# Mutating a minibinder against a cupin type-2 domain-containing protein

Target, a cupin type-2 domain-containing protein: MAAAPVVKSLAEITPHYIGENRTVRLAVLSGPADGSSTTVVLEIWEPGGSQPDNSHEESTETFVVLQGTARAHSDEHVADLVAGNVIVLPATSVHHIVNSSPTERLYTITVMENDGGFADLILTGPEAFLDDADAAVLGAVLTGV

Starting minibinder: MDKLVDSGEINGYKYWIYEMDEVDEDYKDRYYLKFYLDGGKHRFSAKTEEKAKKLAEALLSNL

Structure prediction before any mutation:
Amino acid sequence: MAAAPVVKSLAEITPHYIGENRTVRLAVLSGPADGSSTTVVLEIWEPGGSQPDNSHEESTETFVVLQGTARAHSDEHVADLVAGNVIVLPATSVHHIVNSSPTERLYTITVMENDGGFADLILTGPEAFLDDADAAVLGAVLTGV
Amino acid sequence: MDKLVDSGEINGYKYWIYEMDEVDEDYKDRYYLKFYLDGGKHRFSAKTEEKAKKLAEALLSNL
């Protein structure tokens, strides 16, 4: 008999910063604590925000742009993304994403195919919070389904 | 060929810091941190060796 489904609301999830970066807030929506080897993260990128280049040997990463604009770098490739775009970054690719707006936040859903300890890197980072601007964007996105 | 410039252990986790041999003209980071968690290899870039070390401390100290 399979386990019961896990149901969460975004209001119950605390976002965190990772490492020394303070321009991107990460909220783990699902992952190992829910019995999943795949990790799903909501990411909120301040204007001009970016992460260092990173790579994960055993995980494909998928980014879904919910609102805002981004420039993605993956090895020698570059892509400009807008809301509704999806990019799939292959395992072992060295990549980073930049919020390409000087004024607007970027909202993405990021899927790590295999967690590899990544959720713990987030959850042990400093706590952050969602603000009213985030609630306006995320409520509209969630209620528009 | 990337050059190992530092390695050590934080909170029981081994890490390595490399200086990159070649980078594209638009790429600003010259170093990266490498470590393993749950069998997965993770790599994060940094502008300086010192920043790579601080990143290792920030990521690994509280696991």

Every structure and binding outcome described here was predicted by computation, and none was measured.

## Step 1: p.Asp24Thr

With p.Asp24Thr, the binder's predicted affinity for the target stayed about where it was. Neither aspartate nor threonine at this binder loop position made a lasting contact with the target, which probably explained why losing the charge mattered little. The starting design was retained.

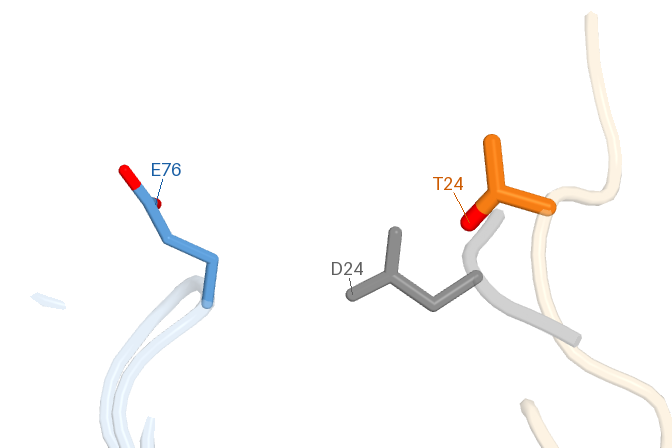
The p.Asp24Thr site, with the old side chain in gray, the new one in orange and target Glu76 in blue. Each close-up shows one of several predicted models, with close polar atoms joined by dashes; the text follows the consensus of the predictions, so the two can differ.

## Step 2: p.Tyr27Arg and p.Asp38Asn

The pair p.Tyr27Arg and p.Asp38Asn was predicted to be favorable for binding. In one binder loop, Tyr27 had hydrogen-bonded to target Asp53, whereas Arg27 lay against target His96 and hydrogen-bonded to it. In another, Asp38 had rested on target Gly116, close to the like charge of target Asp115, whereas neutral Asn38 rested on target Gly117.

Both changes plausibly suited an acidic surface, but their contributions could not be separated. Both were carried forward.

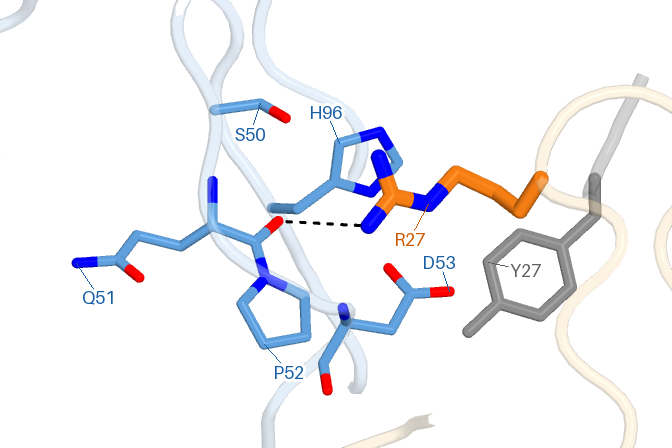
The p.Tyr27Arg site with target Pro52, Asp53 and His96.

## Step 3: p.Gly40Leu and p.Leu63Phe

Binding after p.Gly40Leu and p.Leu63Phe was reduced in the prediction. Leu40, in the binder's fourth strand, leaned on target Glu58, which glycine had only grazed. At the binder's C-terminus, Phe63 kept leucine's contacts with target Asp120 and Leu121 and also reached Thr124. The added contacts did not explain the decline, and both mutations were dropped.

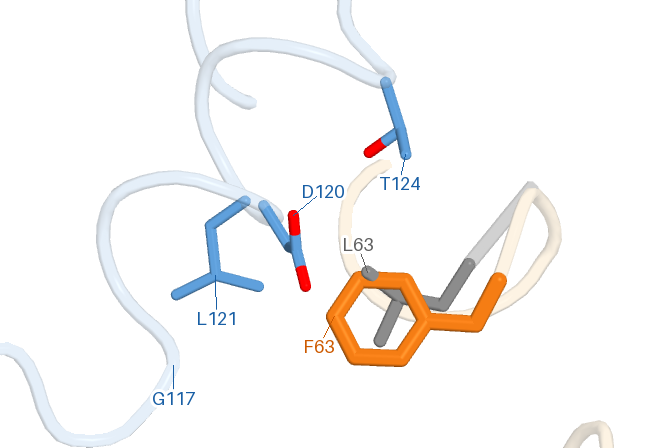
The p.Leu63Phe site with target Asp120, Leu121 and Thr124.

## Step 4: p.Leu55Pro

After p.Leu55Pro, the binder was expected to hold the target far more loosely than the best design so far did. Leu55, in the binder's helix, had covered target Gly19, but the proline variant could not be placed reliably on the target. Proline lacks the amide hydrogen that helical bonding requires, so it may have distorted the helix. Leu55 stayed.

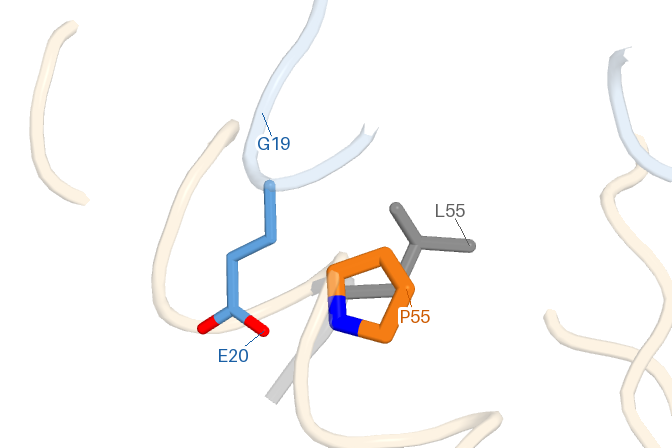
The p.Leu55Pro site with target Gly19 and Glu20.

## Step 5: p.Leu59Ile

With p.Leu59Ile, the computed affinity fell sharply. From the binder's helix, Leu59 had touched target Ile18, Gly19 and Leu121, and isoleucine no longer reached Gly19. Binder Phe35 also parted from target Leu121, while binder Lys41 and His42 lost hydrogen bonds to target Glu57 and His56, respectively.

Isoleucine is as large as leucine but branches nearer the backbone, and that difference in shape may have unsettled the wider interface. Leu59 was kept.

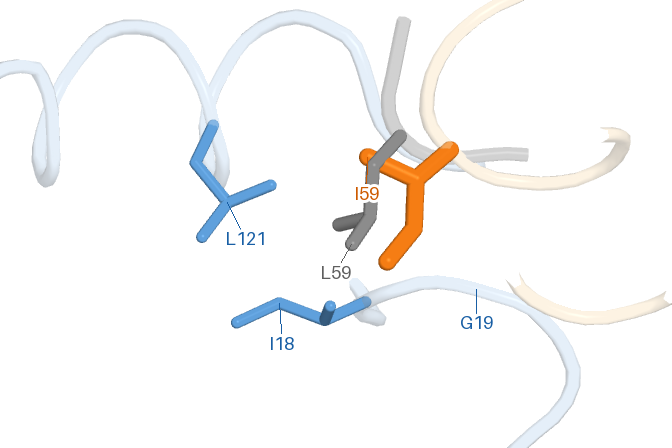
The p.Leu59Ile site with target Ile18, Gly19 and Leu121.

## Step 6: p.Ala58Val

The mutation p.Ala58Val was modelled as unfavorable for binding. Both residues sat against target Gly19 and Glu20, so the contacts offered no clear explanation. Valine's bulk or its weaker preference for helices may have counted against it at this position in the binder's helix. Ala58 remained.

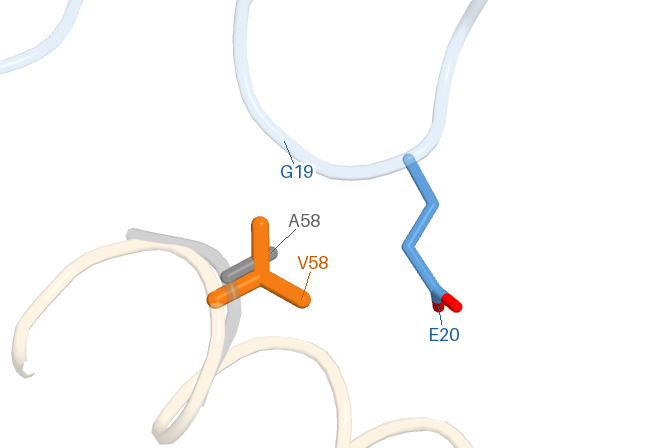
The p.Ala58Val site with target Gly19 and Glu20.

## Step 7: p.Arg27Thr and p.Lys41His

Predicted binding after p.Arg27Thr and p.Lys41His was reduced. Binder Thr27 still touched target His96 but lacked arginine's hydrogen bond to it. In the binder's fourth strand, His41 preserved the backbone pairing with target Glu57, while exchanging lysine's salt bridge to that residue for packing and a hydrogen bond with target Glu58. Either loss could have mattered, and neither mutation was kept.

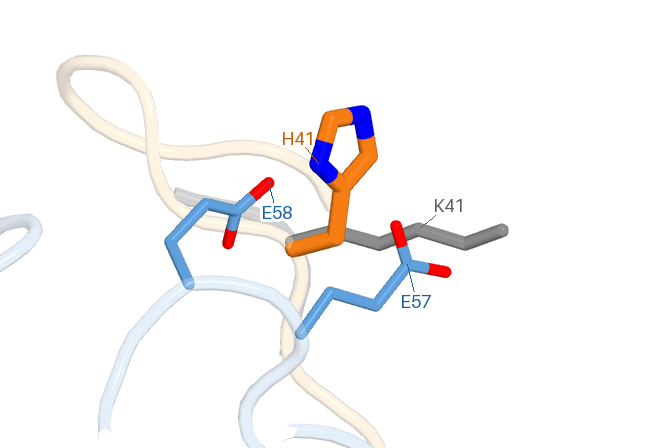
The p.Lys41His site with target Glu57 and Glu58.

## Step 8: p.Asn38Lys

After p.Asn38Lys, the binder was predicted to hold the target about as tightly as the best design so far did. Lys38 kept the binder loop's contact with target Gly117 and added a salt bridge to target Asp120. Such a bridge may only just repay the cost of shedding water and immobilizing a flexible side chain. Asn38 was retained.

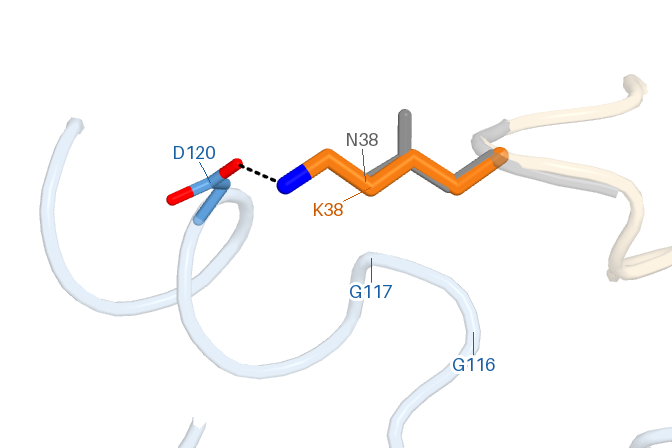
The p.Asn38Lys site with target Gly116, Gly117 and Asp120.

## Step 9: p.His42Arg and p.Leu55Tyr

With p.His42Arg and p.Leu55Tyr, the expected affinity fell steeply. His42, in the binder's fourth strand, had hydrogen-bonded to target His56 and the backbone of target Gly116, while binder Leu55 had rested on target Gly19. The variant yielded no trustworthy binding arrangement. Either larger side chain might have crowded the interface, and both were discarded.

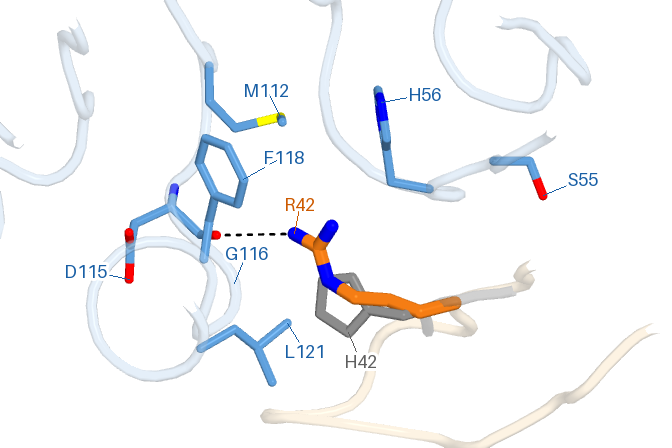
The p.His42Arg site with target His56, Asp115, Gly116 and Phe118.

## Step 10: p.Leu37Gln

The mutation p.Leu37Gln was strongly unfavorable for predicted binding. From the binder's third strand, glutamine touched target Gly117 and Leu121, just as leucine had. The likely difference was chemical: a polar amide now lay against a hydrophobic patch, with no hydrogen bond to the target in compensation. Leu37 stayed.

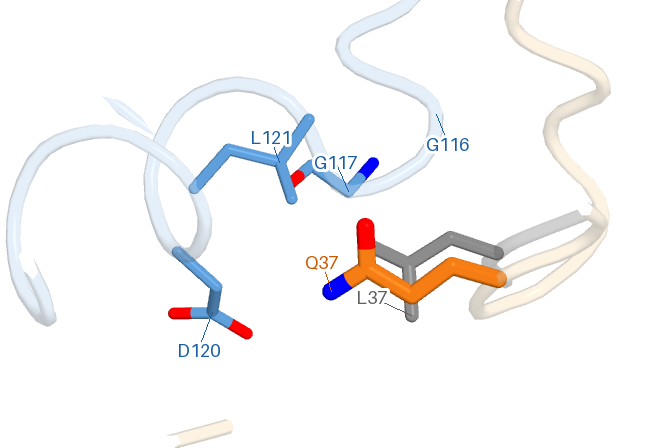
The p.Leu37Gln site with target Gly117, Asp120 and Leu121.

## Step 11: p.Arg27Ser

Binding after p.Arg27Ser was computed to be weaker. Serine lost the binder loop's packing and hydrogen bond with target His96 and only brushed target Asp53. Consistent with the threonine variant in step 7, this suggested that the position needed a long side chain to engage the target. Arg27 was kept.

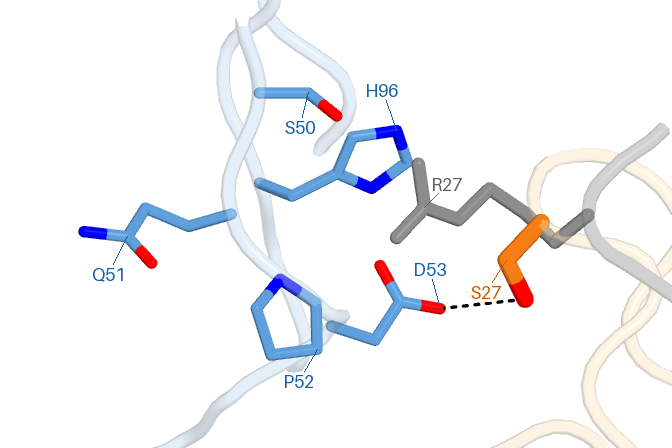
The p.Arg27Ser site with target Pro52, Asp53 and His96.

## Step 12: p.Phe44Lys

After p.Phe44Lys, the modelled binder held the target much more loosely than the best design so far did. Lysine still touched target Asn54, as phenylalanine had. Along the same fourth strand, however, binder Lys41 lost its backbone pairing with target Glu57, and binder His42 lost its hydrogen bond to target His56. The aromatic ring may therefore have helped seat the strand. Phe44 remained.

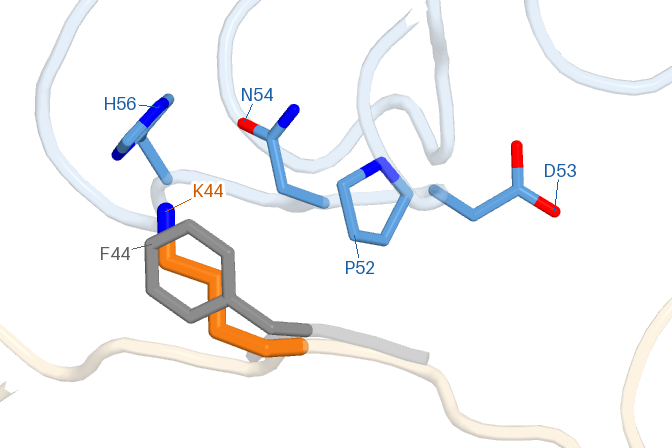
The p.Phe44Lys site with target Pro52, Asn54 and His56.

## Step 13: p.Gly39Tyr

With p.Gly39Tyr, the predicted affinity fell greatly. Both residues merely grazed target Glu58, so the contacts did not account for the result. Glycine can adopt backbone angles that strain other residues, and the binder loop leading into the fourth strand may have needed that freedom. The mutation was dropped.

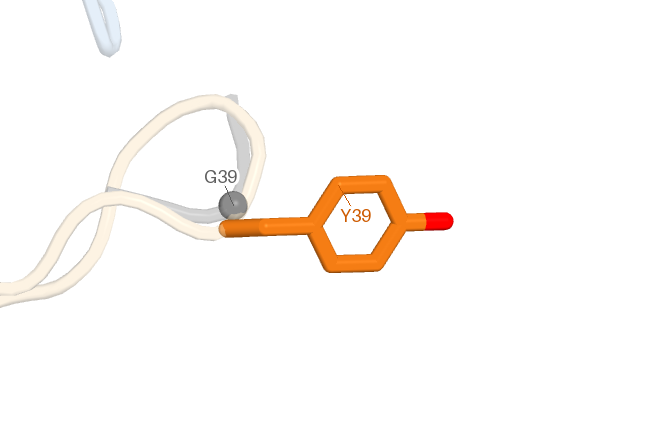
The p.Gly39Tyr site, with no target residue near enough to be drawn.

## Step 14: p.Gly39Ala

The mutation p.Gly39Ala was computed to be unfavorable for binding, though less so than tyrosine. Glycine's faint contact with target Glu58 disappeared, and alanine made no lasting contact in its place. That even a methyl group carried a cost supported the idea that this binder loop depended on glycine's backbone freedom. Gly39 was retained.

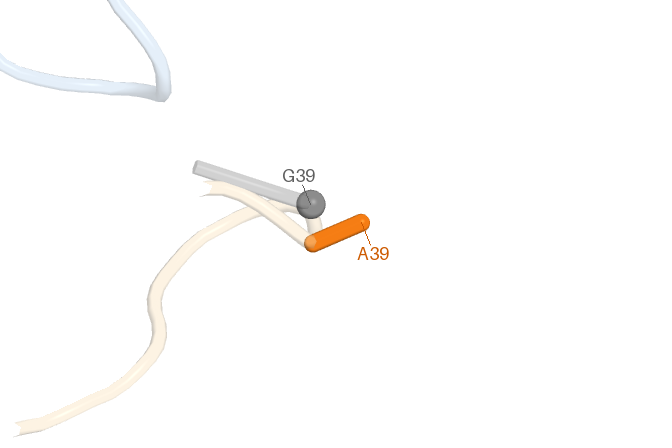
The p.Gly39Ala site, with no target residue close enough to appear.

## Step 15: p.Leu55His

Modelled binding after p.Leu55His was reduced. Histidine kept the binder helix's contact with target Gly19, and it also touched target Glu20 and hydrogen-bonded to its backbone. Elsewhere, binder Lys41 lost its backbone pairing with target Glu57, so the local gain may have come at the expense of strand alignment. Leu55 was kept.

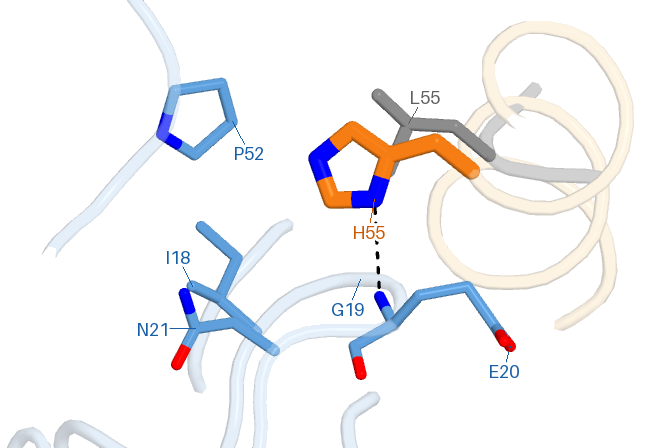
The p.Leu55His site with target Ile18, Gly19 and Glu20.

## Step 16: p.Lys41Asn

After p.Lys41Asn, the binder was predicted to hold the target more tightly than the best design so far did. Asparagine gave up the salt bridge to target Glu57, preserved the backbone hydrogen bonds, and added packing and a hydrogen bond with target Glu58.

A compact amide seemed to suit this acidic loop. Histidine had made similar contacts in step 7, so that decline may have come from the accompanying p.Arg27Thr. Binder Asn41 was carried forward.

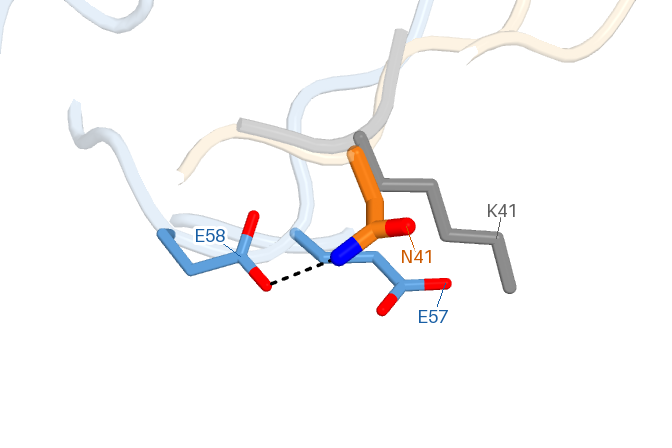
The p.Lys41Asn site with target Glu57 and Glu58.

## Step 17: p.Gly40Gln

With p.Gly40Gln, the computed affinity rose. Binder Gly40 had scarcely reached target Glu58 and Gly116. Glutamine lay against both and hydrogen-bonded to target Ser59 and the backbones of target Glu57 and Glu58. Next to it, binder Asn41 shifted its bonding from target Glu58 to Glu57.

The amide probably satisfied polar groups that the leucine of step 3 could not. Gln40 was carried forward.

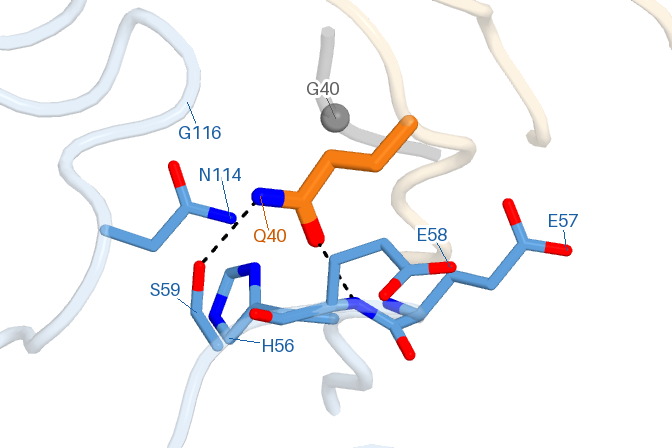
The p.Gly40Gln site with target Glu57, Glu58, Ser59 and Gly116.

## Step 18: p.Asn38His and p.Gln40Arg

The pair p.Asn38His and p.Gln40Arg was predicted to be strongly unfavorable for binding. Binder His38 still touched target Gly116 but lost Gly117. Binder Arg40 gained a salt bridge to target Glu58 and a hydrogen bond to the backbone of target Asn114, but gave up glutamine's hydrogen bonds. Binder Asn41 also lost a hydrogen bond to target Glu57.

The new charge pair may have been a poor exchange for that network, although neither mutation was tested alone. Both were discarded.

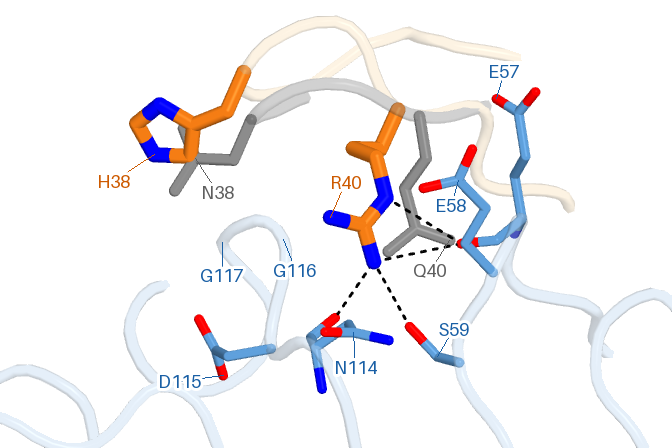
The p.Gln40Arg and p.Asn38His sites with target Glu58, Ser59, Asn114, Gly116 and Gly117.

## The design with p.Tyr27Arg, p.Asp38Asn, p.Gly40Gln and p.Lys41Asn

The best design overall came from step 17. It was predicted to bind far better than the starting minibinder, and its interface was modelled with confidence.

Final sequence: MDKLVDSGEINGYKYWIYEMDEVDEDRKDRYYLKFYLNGQNHRFSAKTEEKAKKLAEALLSNL

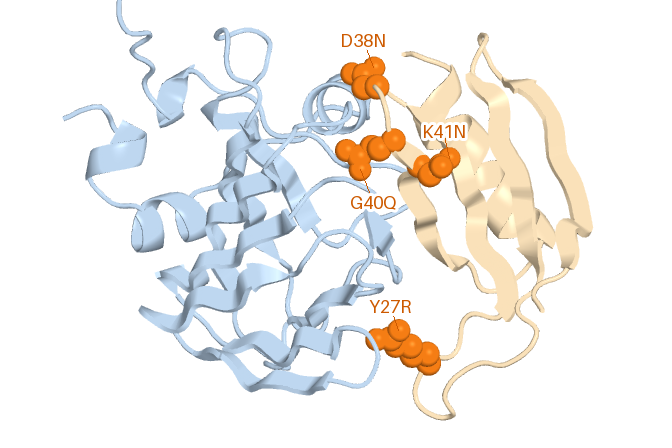
The whole final complex, with the target in pale blue, the binder in pale orange and the side chains that differ from the start as orange spheres.

## What this target wanted from a binder

The predictions favored a binder strand paired with the target's backbone, joining binder Asn41, Arg43 and Ser45 to target Glu57, Ser55 and Asp53, respectively. Neutral amides at binder positions 40 and 41 suited the target loop from Glu57 to Ser59. Binder His42 linked target His56 and Gly116, while aromatic Phe44 and flexible Gly39 appeared to support the binder strand.

Beside this strand, the models favored leucines at binder positions 37, 55 and 59, which together covered target Ile18, Gly19, Gly117 and Leu121, and a small alanine at binder position 58. Binder Phe35 and Leu63 completed the packing around target Leu121. In the binder loops, a long arginine served position 27, ending in a salt bridge with target Asp53, and position 38 accepted asparagine or lysine.

The predictions argued against proline or β-branched replacements at the tested helix positions, polar replacements for binder Leu37, Phe44 or Leu55, a short residue at position 27, and a side chain at position 39. Extra contacts and salt bridges alone did not ensure better predicted binding, and every variant that lost the backbone pairing with target Glu57 fared worse.